Target, ubiquitin-like small modifier protein 1 from Candidatus Binatus sp.: MSIAMVFHLPSALRRFAGDNEVVEMGLALDVRMTISDAFVMLGGDYPAIRQRVLDDQNNIRRHVNVFVNGENVRFMQGGQTQVSNDSEVWIYPALSGG

Starting binder, a nanobody: QVQLQESGGGLVQAGGSLRVSCAASGRSISDYAMAWFRQAPGKEREFLAAMFPGGSPDYGDSVRGRFTISRDYAKNSVDLQLDGLRPEDTAVYYCAAIDPRHVTKFGDGKIYWGQGTQVTVSS

Here is the predicted structure of the unmutated complex.
Amino acid sequence: MSIAMVFHLPSALRRFAGDNEVVEMGLALDVRMTISDAFVMLGGDYPAIRQRVLDDQNNIRRHVNVFVNGENVRFMQGGQTQVSNDSEVWIYPALSGG
Amino acid sequence: QVQLQESGGGLVQAGGSLRVSCAASGRSISDYAMAWFRQAPGKEREFLAAMFPGGSPDYGDSVRGRFTISRDYAKNSVDLQLDGLRPEDTAVYYCAAIDPRHVTKFGDGKIYWGQGTQVTVSS
Repeated sequence: MSIAMVFHLPSALRRFAGDNEVVEMGLALDVRMTISDAFVMLGGDYPAIRQRVLDDQNNIRRHVNVFVNGENVRFMQGGQTQVSNDSEVWIYPALSGG
Repeated sequence: QVQLQESGGGLVQAGGSLRVSCAASGRSISDYAMAWFRQAPGKEREFLAAMFPGGSPDYGDSVRGRFTISRDYAKNSVDLQLDGLRPEDTAVYYCAAIDPRHVTKFGDGKIYWGQGTQVTVSS
């Protein structure tokens, strides 16, 4: 049985993942990582997703909201929030004034 | 593809320090998540430290504050500085390279291992 980190993509990002609503990522090793590291690794196969979520210093962009297991990481350790192979991640763009 | 060779292991007294090194050939370490693990006889392999491409280092809880991972792009190597060593740190220390371009296909990412280097900490 394989456990994978699950990334739920907003509609704006799905075109970069073959129109899939979900992308799964799992390391075969029990490696400690942050949510920013997870997006860096995801960028190996999905560079456009990484680019839209992380800036060039690997910080989560100011207008992107990332939830890990139901909690917004801005209320945790931000980009340094710890994740694992069984974590569930949601990505939302910031709301516009509409 | 990438080949890894650990070195720098040995015998050290408790409280002492040691530096283990992981030399990579074939590919640049900048292409991989580089990690250190250890395994003592009869125990499961334990995560120690990792450096992700462009990221800050991460550490396992048992070694945080005592061990420091670093990389040297000119030598294409990743080192682990072991400070404040204790007898329970005795183990074979392994280097690993994890290719990020293969982690999203059912966890079949390619992982390259070194042969390991023995660290023994005496009382």

The site combined hydrophobic target residues (M25, L27, L29, V31, M33, V40, M41) with charged ones (R32, D37, D45). The binder's CDR2 loop lay against the helix carrying target D37 and M41, CDR3 reached target M25 and D45, and framework aromatics covered target L29 and V31. Numbering is sequential along each chain and follows no antibody scheme.

All structures and binding effects here were computed and, however reasonable they look, were never measured. Each variant was compared with the current lead, initially the starting binder.

## Position 52, asparagine

F to N at position 52 ranked far lower. In CDR2, F52 had rested against target V31, M33, D37 and M41. The variant could not be placed reliably, probably because a small amide suits this largely greasy patch poorly.

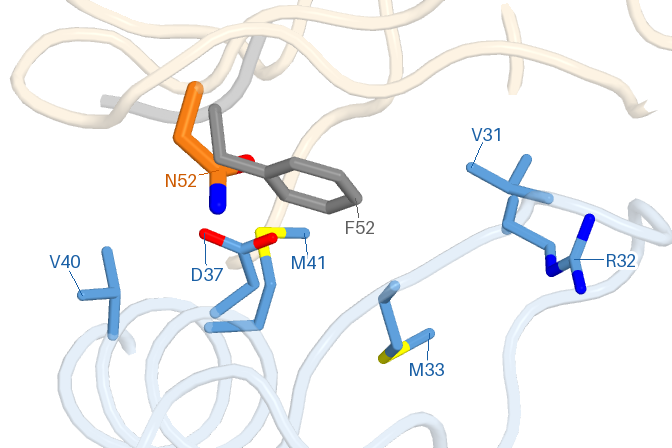
F to N at position 52, overlaid on the lead's pose, with the old side chain gray, the new one orange and target residues, including V31, M33 and M41, blue. Here and below, any dashes link polar atoms that lie close in one sampled model; only those that persist from model to model count as bonds in the text.

## Position 104, histidine

With T to H at position 104, computed binding went down sharply. This CDR3 threonine had touched target M25 and Y46 and hydrogen-bonded to D45. No dependable pose emerged, but a bulkier ring may not fit that arrangement.

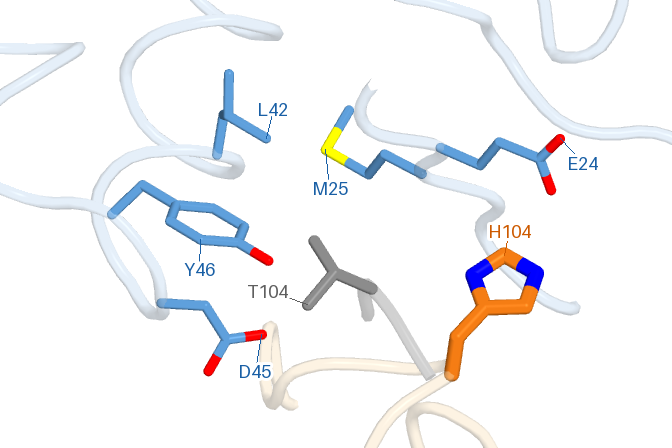
T to H at position 104, overlaid on the lead's pose near target M25, D45 and Y46.

## Position 52, tyrosine

F to Y at position 52 ranked worse and left the pose uncertain. Keeping the ring cost less than asparagine had, though the added hydroxyl may be hard to bury against target V31, M33 and M41.

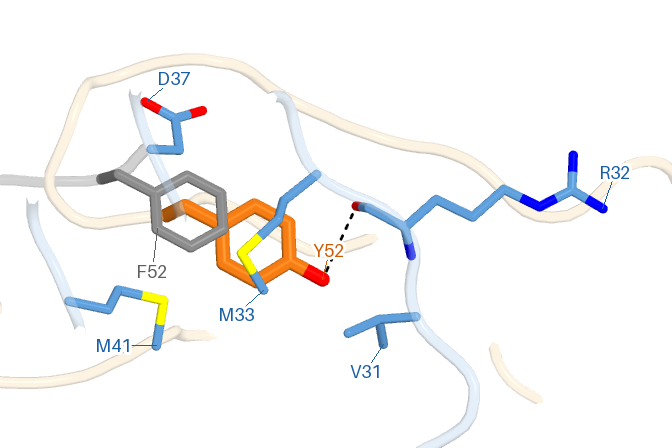
F to Y at position 52, with target V31, M33 and M41.

## Position 50, lysine

A to K at position 50 ranked much lower, without a reliable pose. The CDR2 alanine had only grazed target V31, and a long, charged side chain plausibly crowded that hydrophobic spot.

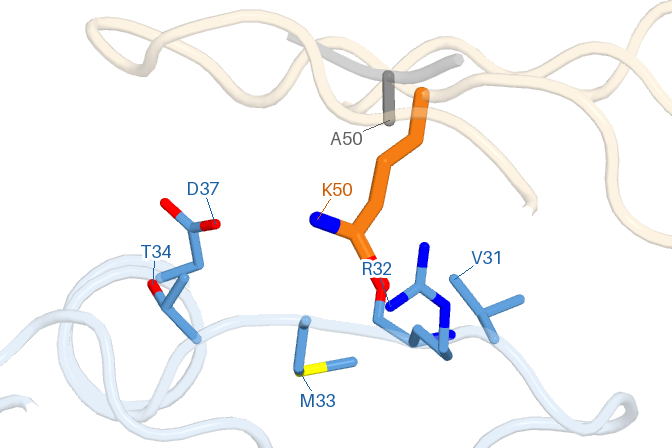
A to K at position 50, with target V31, M33 and D37.

## Position 52, serine

F to S at position 52 sent computed binding far down. The geometry was unresolved, but serine presumably left bare the target V31, M33 and M41 surface that the ring had covered.

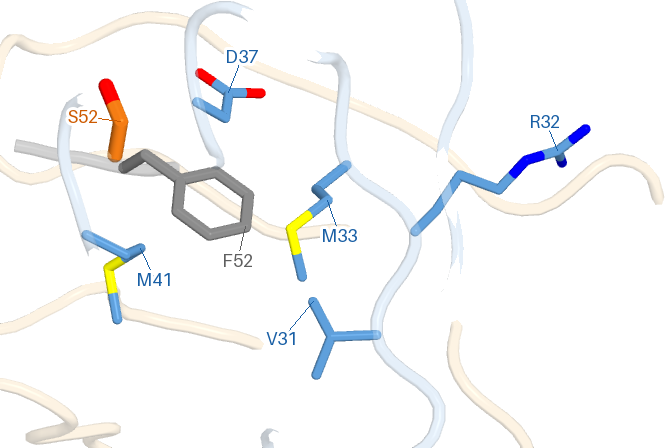
F to S at position 52, overlaid on the lead's pose near target V31, M33 and M41.

## Positions 33 and 58

A to Y at position 33, with D to L at position 58, ranked far worse. A33 in CDR1 had touched target M41, while D58 in CDR2 lay against target R32, near the like charge of target D37. With no trustworthy pose, neither the added bulk nor the lost charge could be singled out.

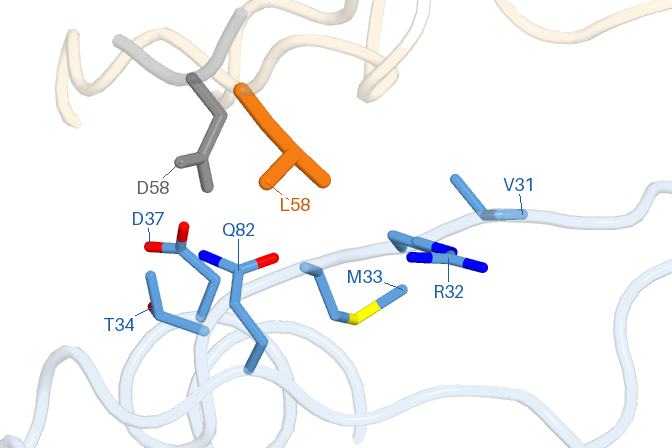
D to L at position 58, with target R32 and D37.

## Positions 53 and 58

Combining P to S at position 53 with D to M at position 58 ranked much lower and gave no settled pose. CDR2 lost both the ring that met target V40 and the acid beside target R32. Either could have mattered.

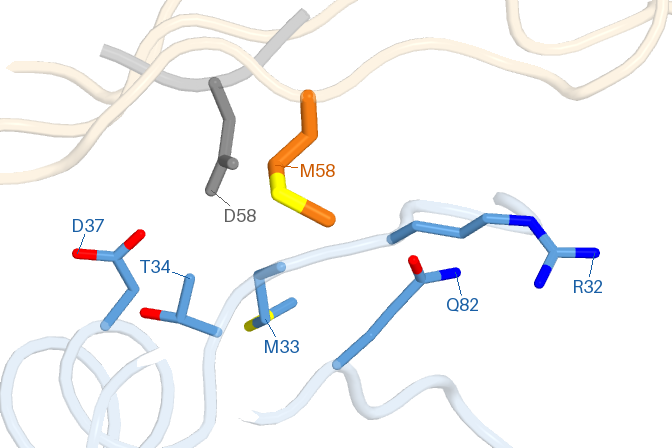
D to M at position 58, with target R32 and D37.

## Position 55, glutamine

After G to Q at position 55, computed binding dropped steeply and placement became uncertain. G55 had only brushed target D37 and N58, so lost contacts explain little. CDR2 may need glycine's backbone freedom here.

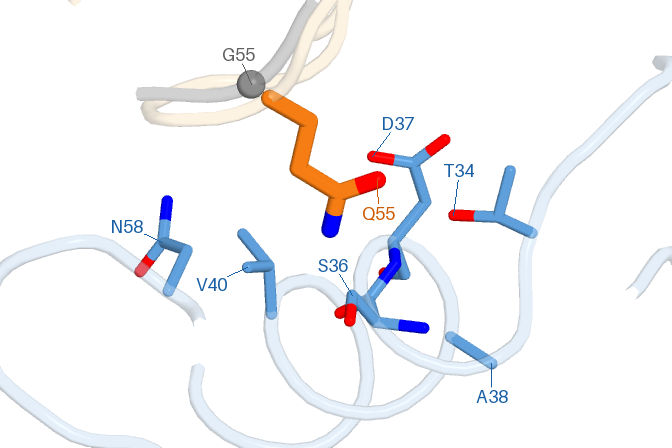
G to Q at position 55, overlaid on the lead's pose near target D37 and N58.

## Position 52, valine

F to V at position 52 ranked far lower, with no dependable pose. Hydrophobicity alone seemed insufficient: short, branched valine probably could not span target V31, M33 and M41 as the ring had.

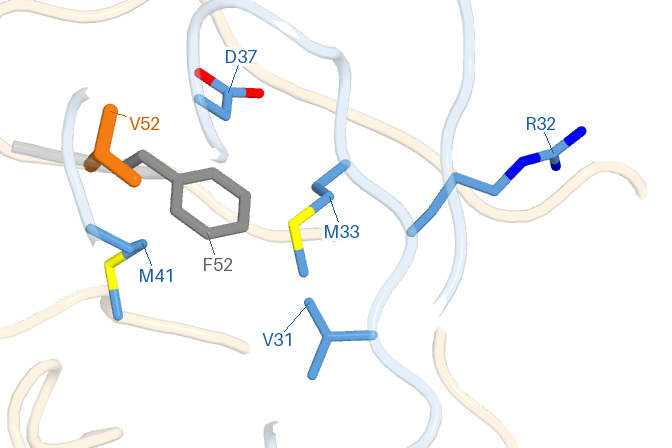
F to V at position 52, overlaid on the lead's pose near target V31, M33 and M41.

## Positions 101 and 111

R to L at position 101, together with I to F at position 111, ranked worse. These CDR3 residues had contacted target G44 and L29, respectively. The new pose was doubtful, and the effects of removing a charge and enlarging a hydrophobe could not be separated.

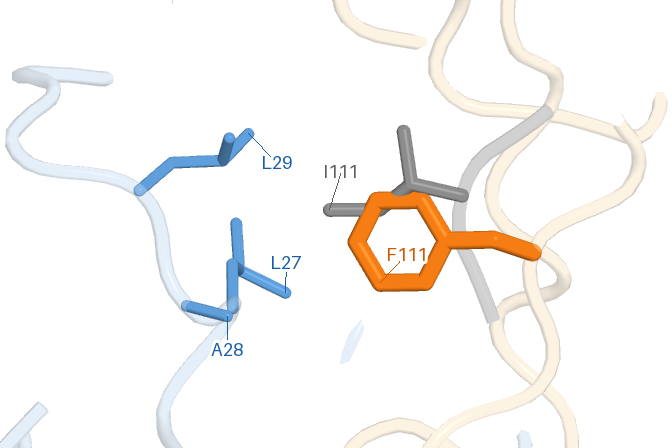
I to F at position 111, with target L27, A28 and L29.

## Position 101, asparagine

R to N at position 101 lowered computed binding and left no clear pose. Arginine had lain against target G44, next to the acidic D45, so its reach or its positive charge may have helped.

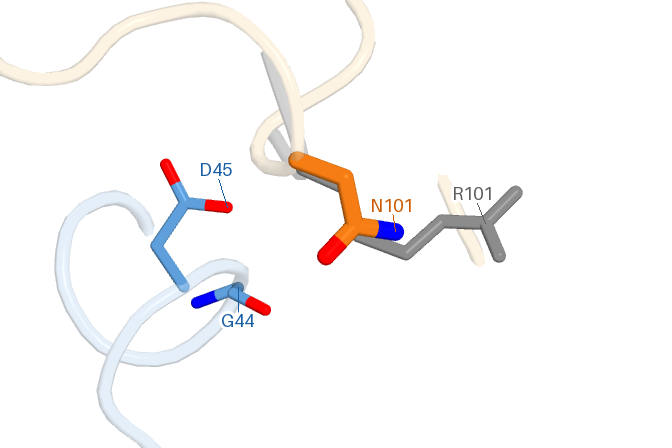
R to N at position 101, with target G44 and D45.

## Position 53, aspartate

P to D at position 53 ranked much worse. Proline had sat against target V40. The variant could not be positioned with confidence, but a carboxylate would likely suit that nonpolar neighbour poorly and restrain the loop less.

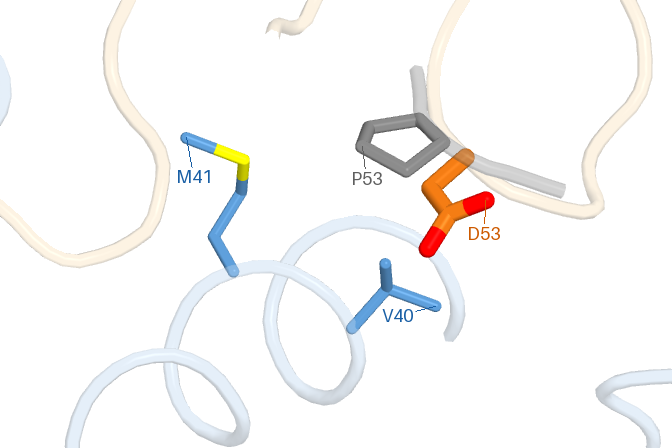
P to D at position 53, overlaid on the lead's pose near target V40 and M41.

## Position 54, leucine

G to L at position 54 ranked far higher, and this variant became the current lead. Glycine had offered only a backbone hydrogen bond to target N58. Leucine nestled against target S36, D37, V40 and N58, and its backbone bonded to D37 instead. It probably filled unused space along the helix.

Nearby, binder S56 gained a hydrogen bond to target D37, binder P53 reached target M41, and binder F52 traded target M41 for L27. Framework F37 and F47 lost their contacts with target V31 and R32, respectively.

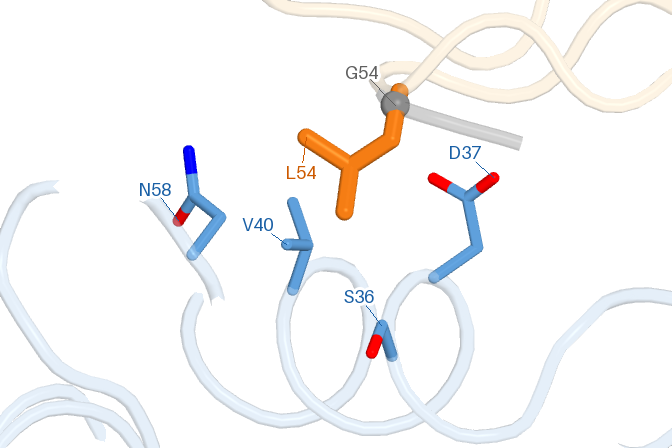
G to L at position 54, with the old binder overlaid on the new pose near target S36, D37, V40 and N58.

## Positions 52 and 59

F to K at position 52, plus Y to D at position 59, ranked far below the current lead and gave no reliable pose. F52 had contacted target L27, V31, M33 and D37, whereas Y59 only skimmed target R32. Both CDR2 aromatics became charged, so neither effect was isolated.

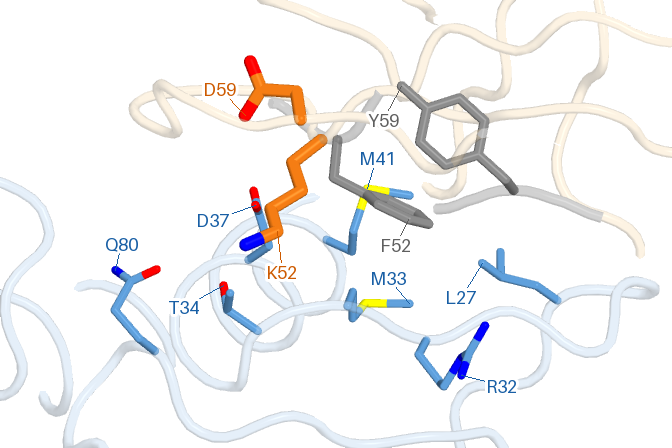
F to K at position 52 and Y to D at position 59, overlaid on the lead's pose near target L27, R32, M33 and D37.

## Positions 29 and 106

With I to V at position 29 and F to P at position 106, computed binding went up, and both substitutions were carried forward. Neither position, in CDR1 and CDR3 respectively, touched the target steadily before or after. Binder I111 picked up target A28, while binder T104 lost a backbone hydrogen bond to target D45. These contacts did not clearly explain the gain.

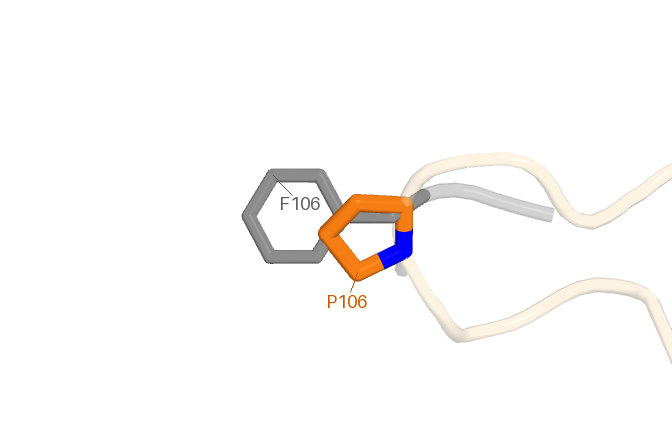
F to P at position 106, with no target residue close enough to draw.

## Position 53, leucine

P to L at position 53 ranked far worse. Leucine still met target V40 and M41 and added a backbone hydrogen bond to D37. Binder V103 gained target M41 and binder T104 regained its backbone bond to target D45, though binder F52 lost target L27. The contacts hardly explained the drop, suggesting that proline's rigidity mattered.

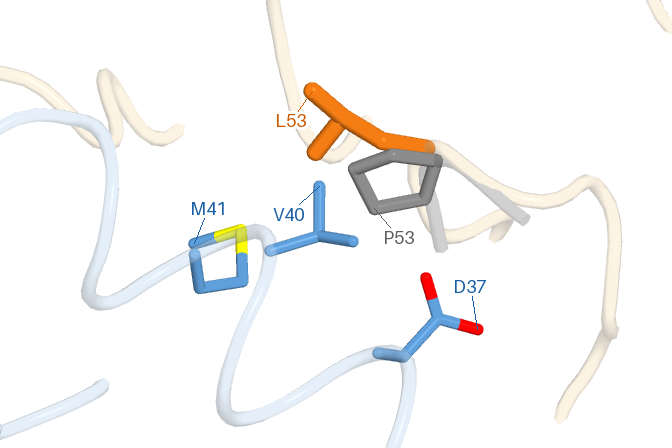
P to L at position 53, with target D37, V40 and M41.

## Position 57, threonine

P to T at position 57 ranked better and joined the current lead. Proline had made no steady contact, and threonine merely grazed target R32. However, binder S56 now leaned on target T34 and hydrogen-bonded to its backbone, and binder F52 recovered target M41. Removing this proline may have let CDR2 settle more closely.

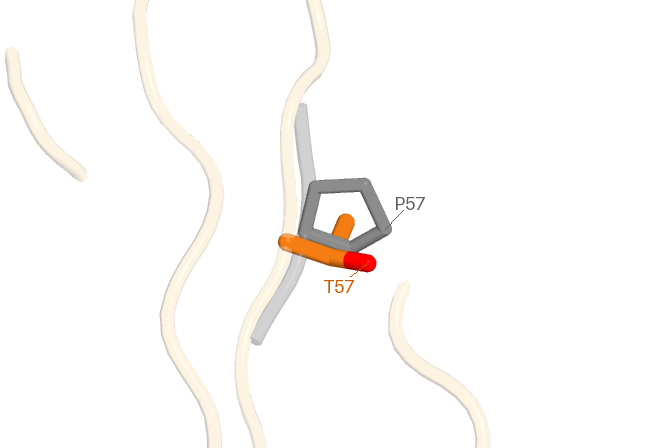
P to T at position 57, with no target residue close enough to draw.

## Position 100, glycine

P to G at position 100 ranked lower. The CDR3 proline had pressed against target M41, while glycine made only glancing contact with M41, G44 and D45. Lost packing and a looser loop were both plausible causes.

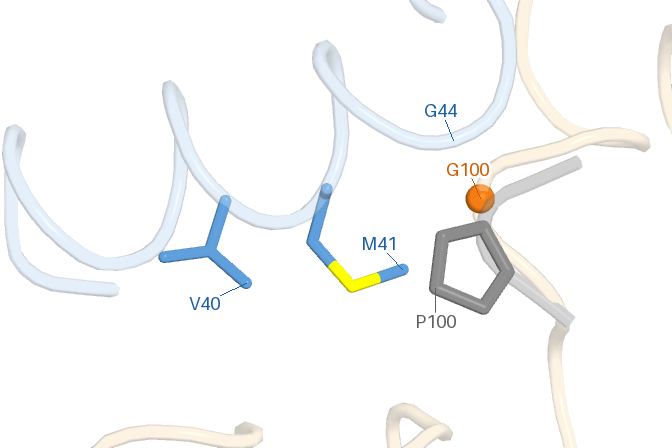
P to G at position 100, with target V40, M41 and G44.

## Position 101, lysine

R to K at position 101 left computed binding about level, and the current lead kept arginine. Lysine held the same contact with target G44, suggesting that either long, positive side chain would serve.

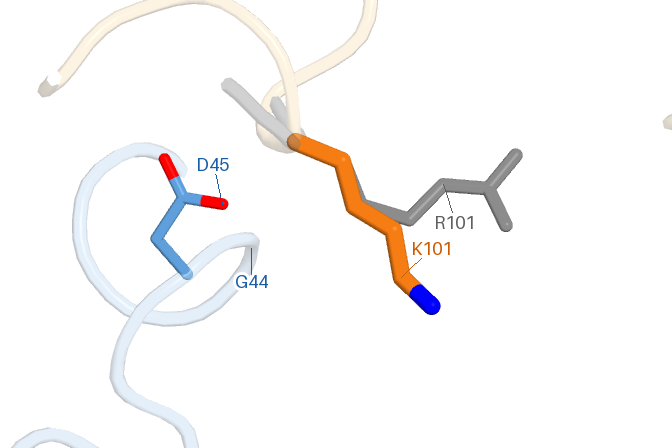
R to K at position 101, with target G44 and D45.

## The best design

The best design ranked far above the start. It carried I to V at position 29, G to L at position 54, P to T at position 57 and F to P at position 106, and its interface was predicted with confidence.

Its sequence: QVQLQESGGGLVQAGGSLRVSCAASGRSVSDYAMAWFRQAPGKEREFLAAMFPLGSTDYGDSVRGRFTISRDYAKNSVDLQLDGLRPEDTAVYYCAAIDPRHVTKPGDGKIYWGQGTQVTVSS

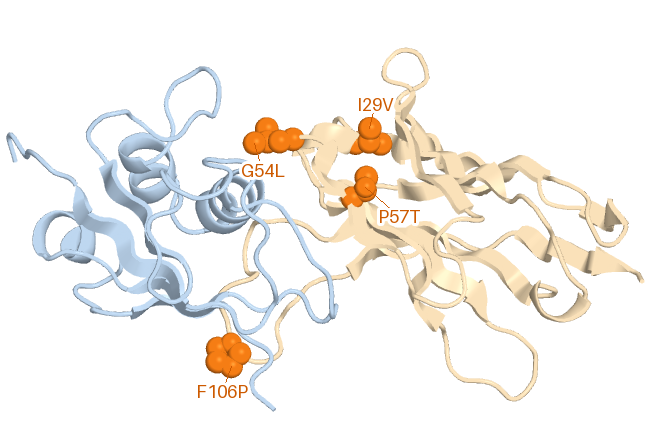
The whole final complex, with the target pale blue, the binder pale orange and side chains that differ from the start as orange spheres.

## What the target wants from a binder

In CDR2, the predictions favored phenylalanine at 52 over target L27, V31, M33 and M41, proline at 53 against target V40, and leucine over glycine at 54. Binder S56 supplied hydrogen bonds to target T34 and D37, with threonine preferred to proline at 57.

In CDR3, they favored proline at 100 on target M41, a long, positive side chain at 101, and threonine at 104 bonding to target D45. Binder F37, F47, I98 and V103 added hydrophobic contacts but were never varied, and binder V29 and P106 were tested only as a pair.

The predictions argued against smaller or more polar residues at 52, replacing the proline at 53 or 100, and shortening 101 to asparagine. They also disfavored the bulkier residues tried at 50, 55 and 104.